# Reading side-chain substitutions in a nanobody against RPUSD3

The target was human RPUSD3, a mitochondrial mRNA pseudouridine synthase, and the binder was a 123-residue nanobody. All structures and binding outcomes here came from computation, with no laboratory measurement.

Target sequence: LGVRPVPEDAGFGTEARHQRQPRGSCQRSGPLGDQPFAGLLPKNLSREELVDALRAAVVDRKGPLVTLNKPQGLPVTGKPGELTLFSVLPELSQSLGLREQELQVVRASGKESSGLVLLSSCPQTASRLQKYFTHARRAQRPTATYCAVTDGIPAASEGKIQAALKLEHIDGVNLTVPVKAPSRKDILEGVKKTLSHFRVVATGSGCALVQLQPLTVFSSQLQVHMVLQLCPVLGDHMYSARVGTVLGQRFLLPAENNKPQRQVLDEALLRRLHLTPSQAAQLPLHLHLHRLLLPGTRARDTPVELLAPLPPYFSRTLQCLGLRLQ

Starting design: EVQLVESGGGLVKPGGSLRLSCAASGLTFSKAAAAWFRQAPGKEREFVSAISWTGDTYYARSVKGRFTISRDNAKNSLYLQMNSLRAEDTAVYYCAAELALYEFYDAHEYQYWGQGTLVTVSS

Predicted starting complex, target first:
Amino acid sequence: LGVRPVPEDAGFGTEARHQRQPRGSCQRSGPLGDQPFAGLLPKNLSREELVDALRAAVVDRKGPLVTLNKPQGLPVTGKPGELTLFSVLPELSQSLGLREQELQVVRASGKESSGLVLLSSCPQTASRLQKYFTHARRAQRPTATYCAVTDGIPAASEGKIQAALKLEHIDGVNLTVPVKAPSRKDILEGVKKTLSHFRVVATGSGCALVQLQPLTVFSSQLQVHMVLQLCPVLGDHMYSARVGTVLGQRFLLPAENNKPQRQVLDEALLRRLHLTPSQAAQLPLHLHLHRLLLPGTRARDTPVELLAPLPPYFSRTLQCLGLRLQ
Amino acid sequence: EVQLVESGGGLVKPGGSLRLSCAASGLTFSKAAAAWFRQAPGKEREFVSAISWTGDTYYARSVKGRFTISRDNAKNSLYLQMNSLRAEDTAVYYCAAELALYEFYDAHEYQYWGQGTLVTVSS
């Protein structure tokens, strides 16, 4: 993987390079009961094994910057004592020969997603880049592009998704809930207006490969944005139950009455993916931070592009569904 | 209008202790992520500690084990107990808050800030 300069105003346009996926039939999963998805973290990972996995996940080092392709299922933050990216940064720093310099998180893929994480061993560089990303978002200039596979095809081939979202703590779980017509009181109590851009790159088998560019920061916003489009992200076991089907048509169900449930895929989709319902309940989230634009070294330099390759399970799904990044 | 007012800074000898307080008005700490940041002369503002709206606490590596963040919802106040102070802890300490915050370690994501309180650790 390399870093490539791109024009500063690059969005979804032809200036971005896309990795092509070979077309063909997907391979069947292994024996019944095995984990069917290659590239996932082991369940009983030790702290030392996590540090080793993260060291192997480094896709670029440039000056003080360290770029990881974060595996799905690794939380960035969590409760004290939990294995998280944040919790092992001292060991990772030592493993990379930076032991007297603390690694700081500059930008990370979402909590449950995979893909790019940008770290810095230099506080000045970290602060400059954090400011750059915040200013870009406020100027509605996207710098991050996620790839997602969705169950369902959005009605429009591209567009914006706006939603007011709040956090609710229900039955021990933090959930993101859309709020219609938020009041001033709602805003003061933490309801945030969120925005993302999307573009459908390919469709097949009732599914879409979608590029998503968040312009706000909110927990699970891309998952909920796609639910609001009635096209949940594949492997979304938190929010997909909010999309119901009546007489062949999809509808939003009240978030308050629809707790997280394992995603249910129709029979035709299961056949295309070569999955049993039990295996489908174990699908990893197909949301991957694929591309991140950084400012050049000097103010007039062209922006620099960071890329993280798609995880093996993501590539398998694309192959099974006949989707590709063009 | 949201206001955050820090207090409790001062001069202390190495190894000593201080307790910082931050009183909020116009914003309820129990519904916010709340944090302490600090800025030493000539340096960037850096994360010290945070407490989530559900009560989970987080600490920078340099202060873990020495500093304790806490929140008193009845007084709508945030605290930072600082023990075993070192010269490198000398800085202006800022209280910050943000509703529904995901990235608590990034100062640029906090909307509400206090004016700061100076902590000087010297003999």

Residues are numbered sequentially along each chain, not by an antibody scheme.

In the starting model, CDR3 spread across the target, forming salt bridges from E98 to target K192 and from E109 to target R137. Binder H108 lay along the target helix spanning S127 to T134. In CDR2, W53 rested on a target strand at L167 to H169, while K31 of CDR1 paired with target E189. Framework residues E44 and R61 widened the footprint.

Each mutant was built on the best design so far, the incumbent, and compared with it.

## A32→I/D56→E/L99→N

Binder A32 had no stable partner, D56 leaned on target K79, and L99 sat against target L188 and G190. With these three substitutions, the binder ended up with worse predicted binding, and the starting design stayed.

I32 found no partner and E56 kept the old contact, but N99 only grazed target G190 and K192. Binder E98 also lost its salt bridge. Trading leucine for a polar amide may have loosened this patch, although no substitution was tested alone.

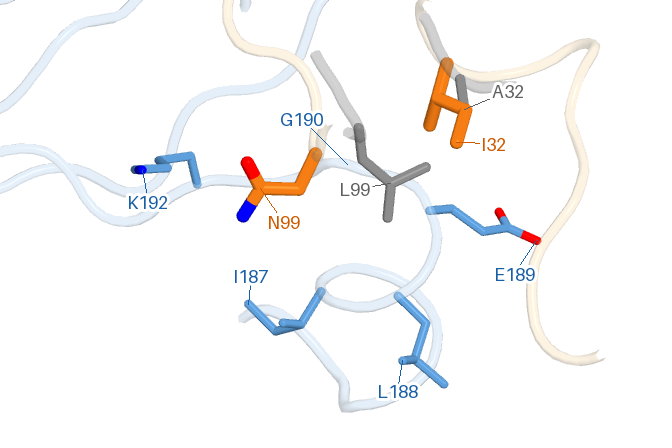
L99→N and A32→I beside target I187 to G190 and K192, with old side chains gray, new ones orange and target residues blue. Here and below, any dashes link polar atoms that lie close in one sampled model; the description keeps to bonds found in a majority of the models.

## A32→T/W53→E

Binder A32 made no lasting contact, whereas W53 covered target L167, E168 and H169. The pair amounted to a large downgrade in predicted binding and was dropped.

The mutant could not be placed reliably on the target. Position 53 was the likelier cause, since glutamate removed a broad aromatic surface and would have put negative charge near target E168.

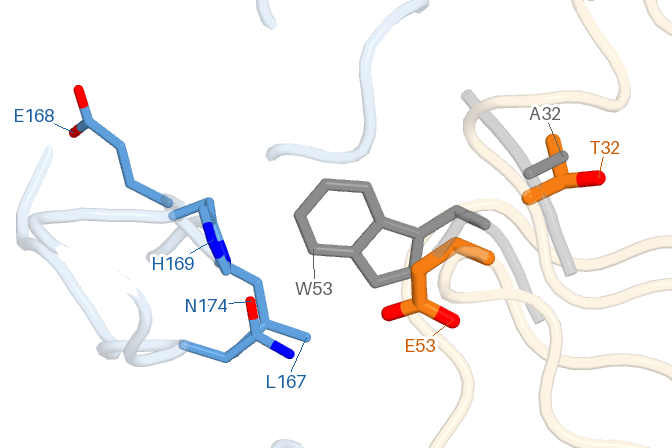
W53→E and A32→T, with target L167, E168, H169 and N174.

## L27→F/A32→Y/L99→P

Neither L27 nor A32 of the binder engaged the target steadily, while L99 touched target L188 and G190. This variant was predicted to be a stronger binder than the incumbent and replaced it.

Y32 hydrogen-bonded to the backbone of target L188 and joined P99 against target G190. F27 brushed target L188, and binder T28 gained contact with target E189. Tyrosine plausibly supplied reach that alanine lacked, and proline may have stiffened CDR3, but the credit could not be divided.

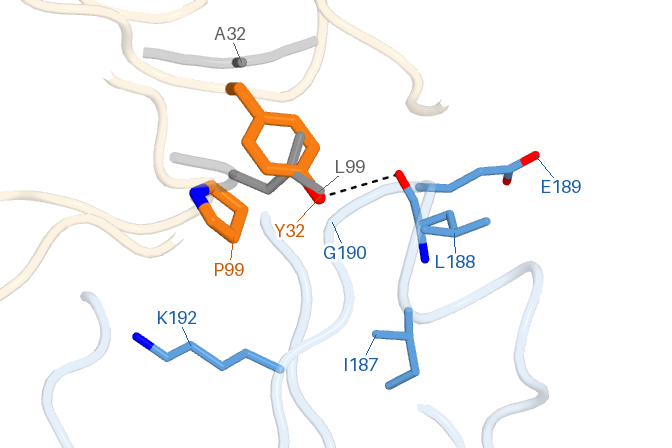
L99→P and A32→Y, with target I187 to G190 and K192.

## Y58→S

The ring of binder Y58 lay against target T77 and G78. When serine took its place, computed binding held, and the incumbent was kept.

S58 formed a hydrogen bond to the backbone of target G78, and small contacts shifted elsewhere. The new polar interaction may have offset the lost ring packing.

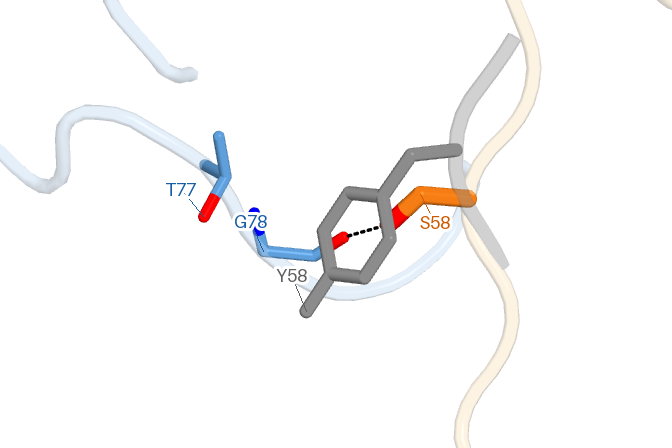
Y58→S beside target T77 and G78.

## E109→M

Binder E109 made a hydrogen bond to target T134 and a salt bridge with target R137. The computed verdict on methionine was a severely impaired binder, so glutamate stayed.

No dependable pose emerged. Methionine is uncharged and a poor hydrogen-bond partner, so it probably removed an anchor on this positively charged helix.

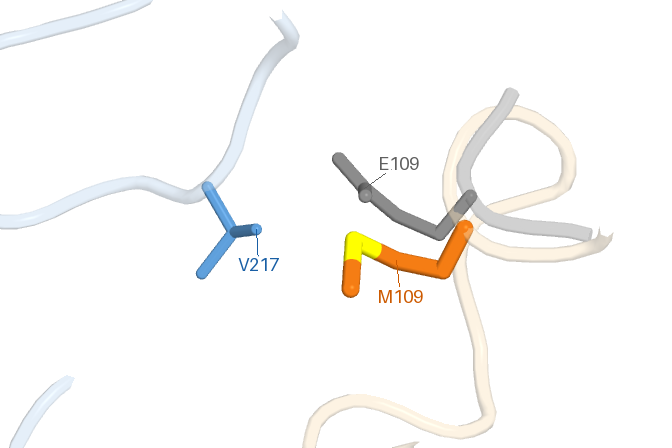
E109→M with target V217, the old binder superimposed on the new pose.

## E98→F

Binder E98 formed a salt bridge with target K192. After the change to phenylalanine, predicted binding deteriorated sharply, and the mutant was set aside.

Its placement was too uncertain for contacts to be read. A bulky, neutral ring presumably made a poor replacement for a carboxylate facing a lysine.

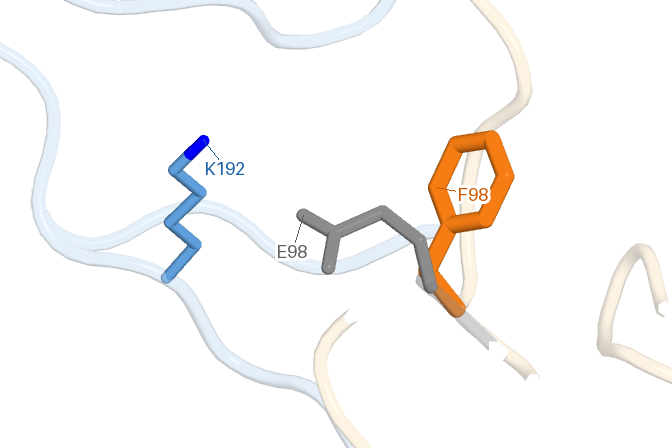
E98→F with target K192.

## G26→T

Binder G26 only skimmed target L188. With threonine there, the binder ended up binding far worse in the prediction, and glycine was retained.

There was no trustworthy pose, and so faint an original contact did not explain the loss. Glycine may have allowed a CDR1 backbone shape that a branched residue could not adopt.

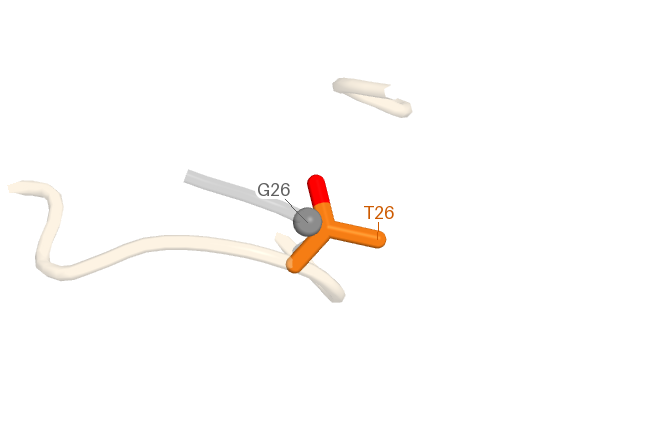
G26→T, with the old binder superimposed on the new pose and no target residue near enough to draw.

## A100→G

Binder A100 nestled against target L167 and F218. Removing its methyl group was a large upgrade to modelled binding, and this mutant became the incumbent.

G100 made a backbone-to-backbone hydrogen bond with target S219, while binder F104 left target T77. The smaller, more flexible residue probably let the main chains align. Because the substitution came alone, the gain could be assigned to it.

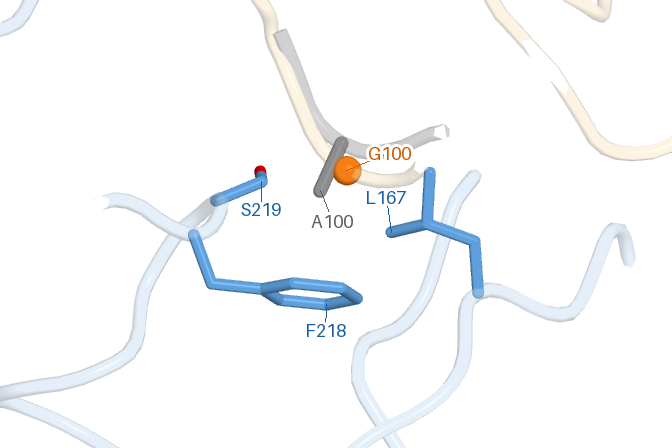
A100→G among target L167, F218 and S219.

## Y102→N/Y105→S

Binder Y102 rested on target F218 and S219, and Y105 on target T77 and V105. The double mutant was about level with the incumbent in predicted binding and was not adopted.

N102 made a backbone hydrogen bond to target T77, and S105 barely reached target V105 and Q130. Binder E103 gained contact with target V105. Neither ring seemed essential, perhaps because the loop found compensating contacts.

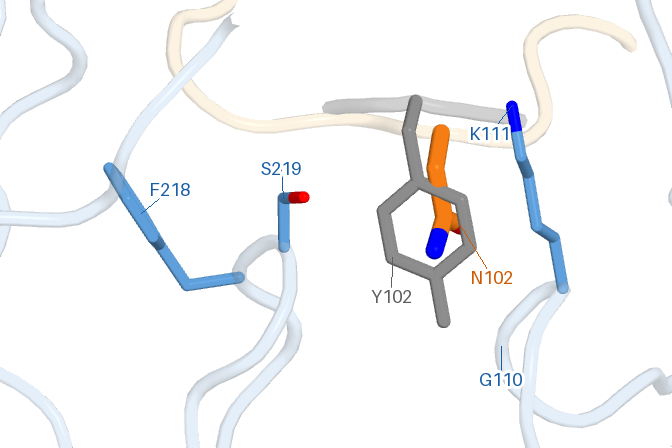
Y102→N with target G110, K111, F218 and S219.

## T57→Y/Y105→I

Binder T57 lightly touched target G78, K79 and P80, while Y105 met target T77 and V105. With both replaced, predicted binding held steady, leaving the incumbent in place.

Y57 settled on target P80 and I105 kept contact with target V105. Binder R61 gained hydrogen bonds to the target backbone, but binder E109 lost its bond to target T134. Gains and losses apparently balanced.

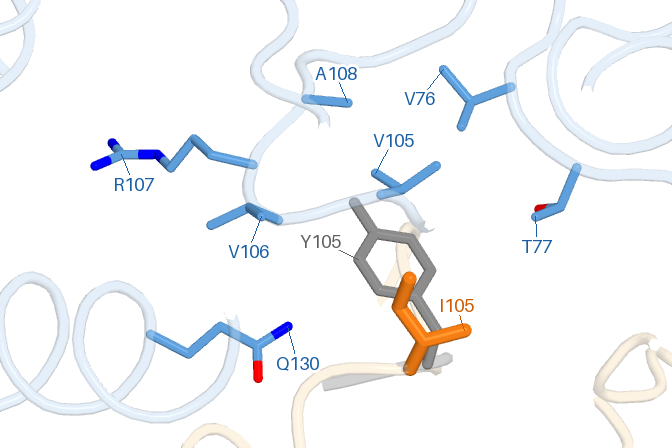
Y105→I with target V76, T77, V105 to A108 and Q130.

## Y102→D/Q111→D

Binder Y102 lay against target F218 and S219, and Q111 had no regular partner. The prediction for two aspartates was an improved binder, and both were carried forward.

D102 hydrogen-bonded to target S219, and D111 formed a salt bridge with target R138. Meanwhile, binder E109 released target T134 and R137. The acidic anchor on that helix seemed to have moved, suggesting that the particular pair mattered less than having one. The two substitutions were not tested separately.

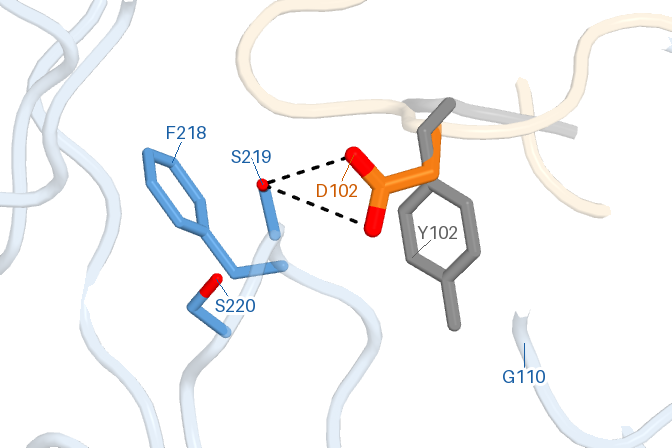
Y102→D with target G110, F218, S219 and S220.

## P99→H/Y105→L

Binder P99 touched target G190, and Y105 touched target V105. After these substitutions, computed binding deteriorated slightly, so neither was kept.

H99 hydrogen-bonded to the backbone of target L167 and E189 and reached target F218, while L105 lay on target T77 and F86. However, binder Y32 lost its hydrogen bonds to the target backbone. That loss, or the loss of proline's rigidity, may have outweighed the added contacts.

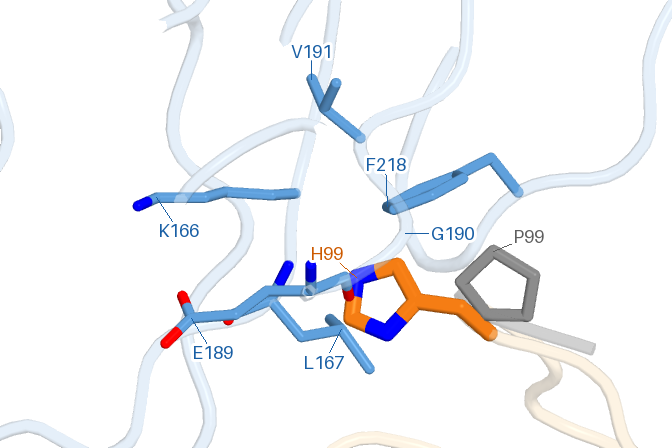
P99→H with target K166, L167, E189 to V191 and F218.

## Y32→M/Y58→L/H108→Y

Binder Y32 hydrogen-bonded to the backbone of target I187 and L188, Y58 covered target T77 and G78, and H108 lined the target helix from S127 to T134. With all three changed, the binder was expected to bind about as well as before, and the incumbent remained.

M32 kept only glancing contacts. L58 sat against target T77 and F86, and Y108 preserved the helix packing with a hydrogen bond to target S127. These contacts may have compensated for a loss at binder position 32, or its tyrosine may have been dispensable.

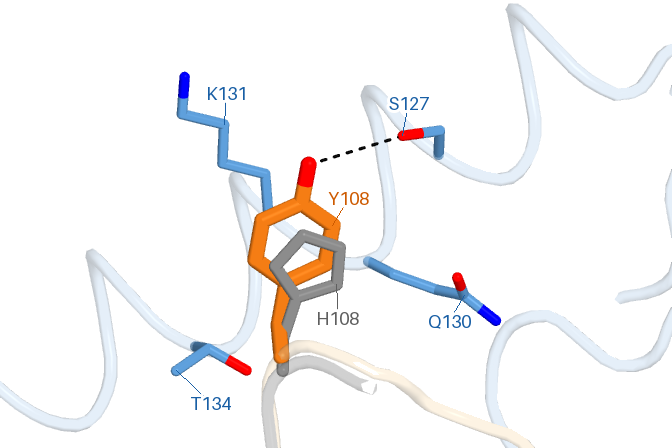
H108→Y beside target S127, Q130, K131 and T134.

## F27→V

Binder F27 leaned on target L188. Valine proved a neutral substitution for predicted binding and was not taken up.

V27 scarcely reached that leucine. Binder T28 gained contact with it, while binder Y32 lost a hydrogen bond to its backbone, suggesting that CDR1 could redistribute its hold.

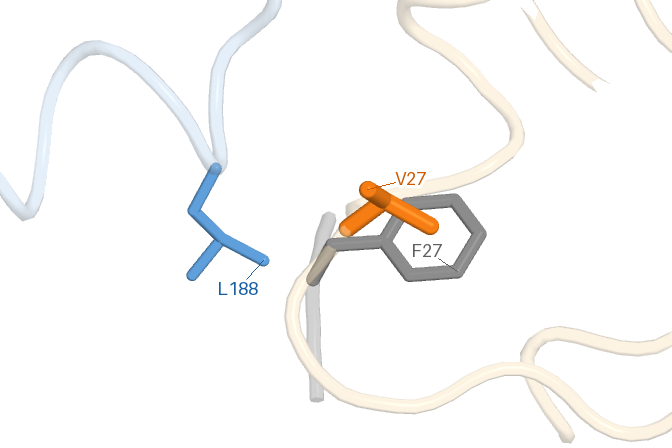
F27→V beside target L188.

## The resulting design

The best design overall was L27→F/A32→Y/L99→P/A100→G/Y102→D/Q111→D. It was predicted to bind far better than the start, and its interface was modelled with confidence.

Final sequence: EVQLVESGGGLVKPGGSLRLSCAASGFTFSKYAAAWFRQAPGKEREFVSAISWTGDTYYARSVKGRFTISRDNAKNSLYLQMNSLRAEDTAVYYCAAEPGLDEFYDAHEYDYWGQGTLVTVSS

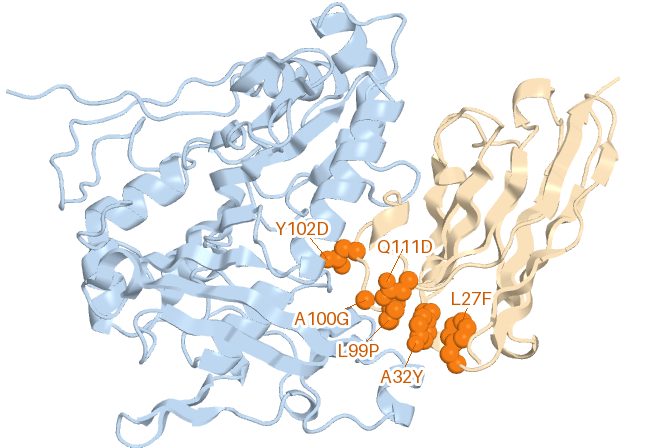
The final complex, with the target pale blue, the binder pale orange and side chains that differ from the start as orange spheres.

## What RPUSD3 wanted from a binder

The predictions favored acidic CDR3 residues facing the target's basic ones: E98 for target K192, and E109 or D111 for the helix bearing target R137 and R138. Near target S219, they favored glycine at binder position 100, the clearest single gain, and aspartate at 102 when paired with D111.

Broad rings suited the other main contacts, with binder W53 on the target's L167 to H169 strand and histidine or tyrosine at binder position 108 on the helix. Binder F27, Y32 and P99 were favored as a group around target I187 to G190, although 27 and 32 accepted some alternatives, as did 58 and 105.

The predictions argued against hydrophobic replacements for binder E98 or E109 where they held a salt bridge, and against threonine at G26. Less directly, from combined substitutions, they disfavored an acid at binder position 53 and polar side chains at 99.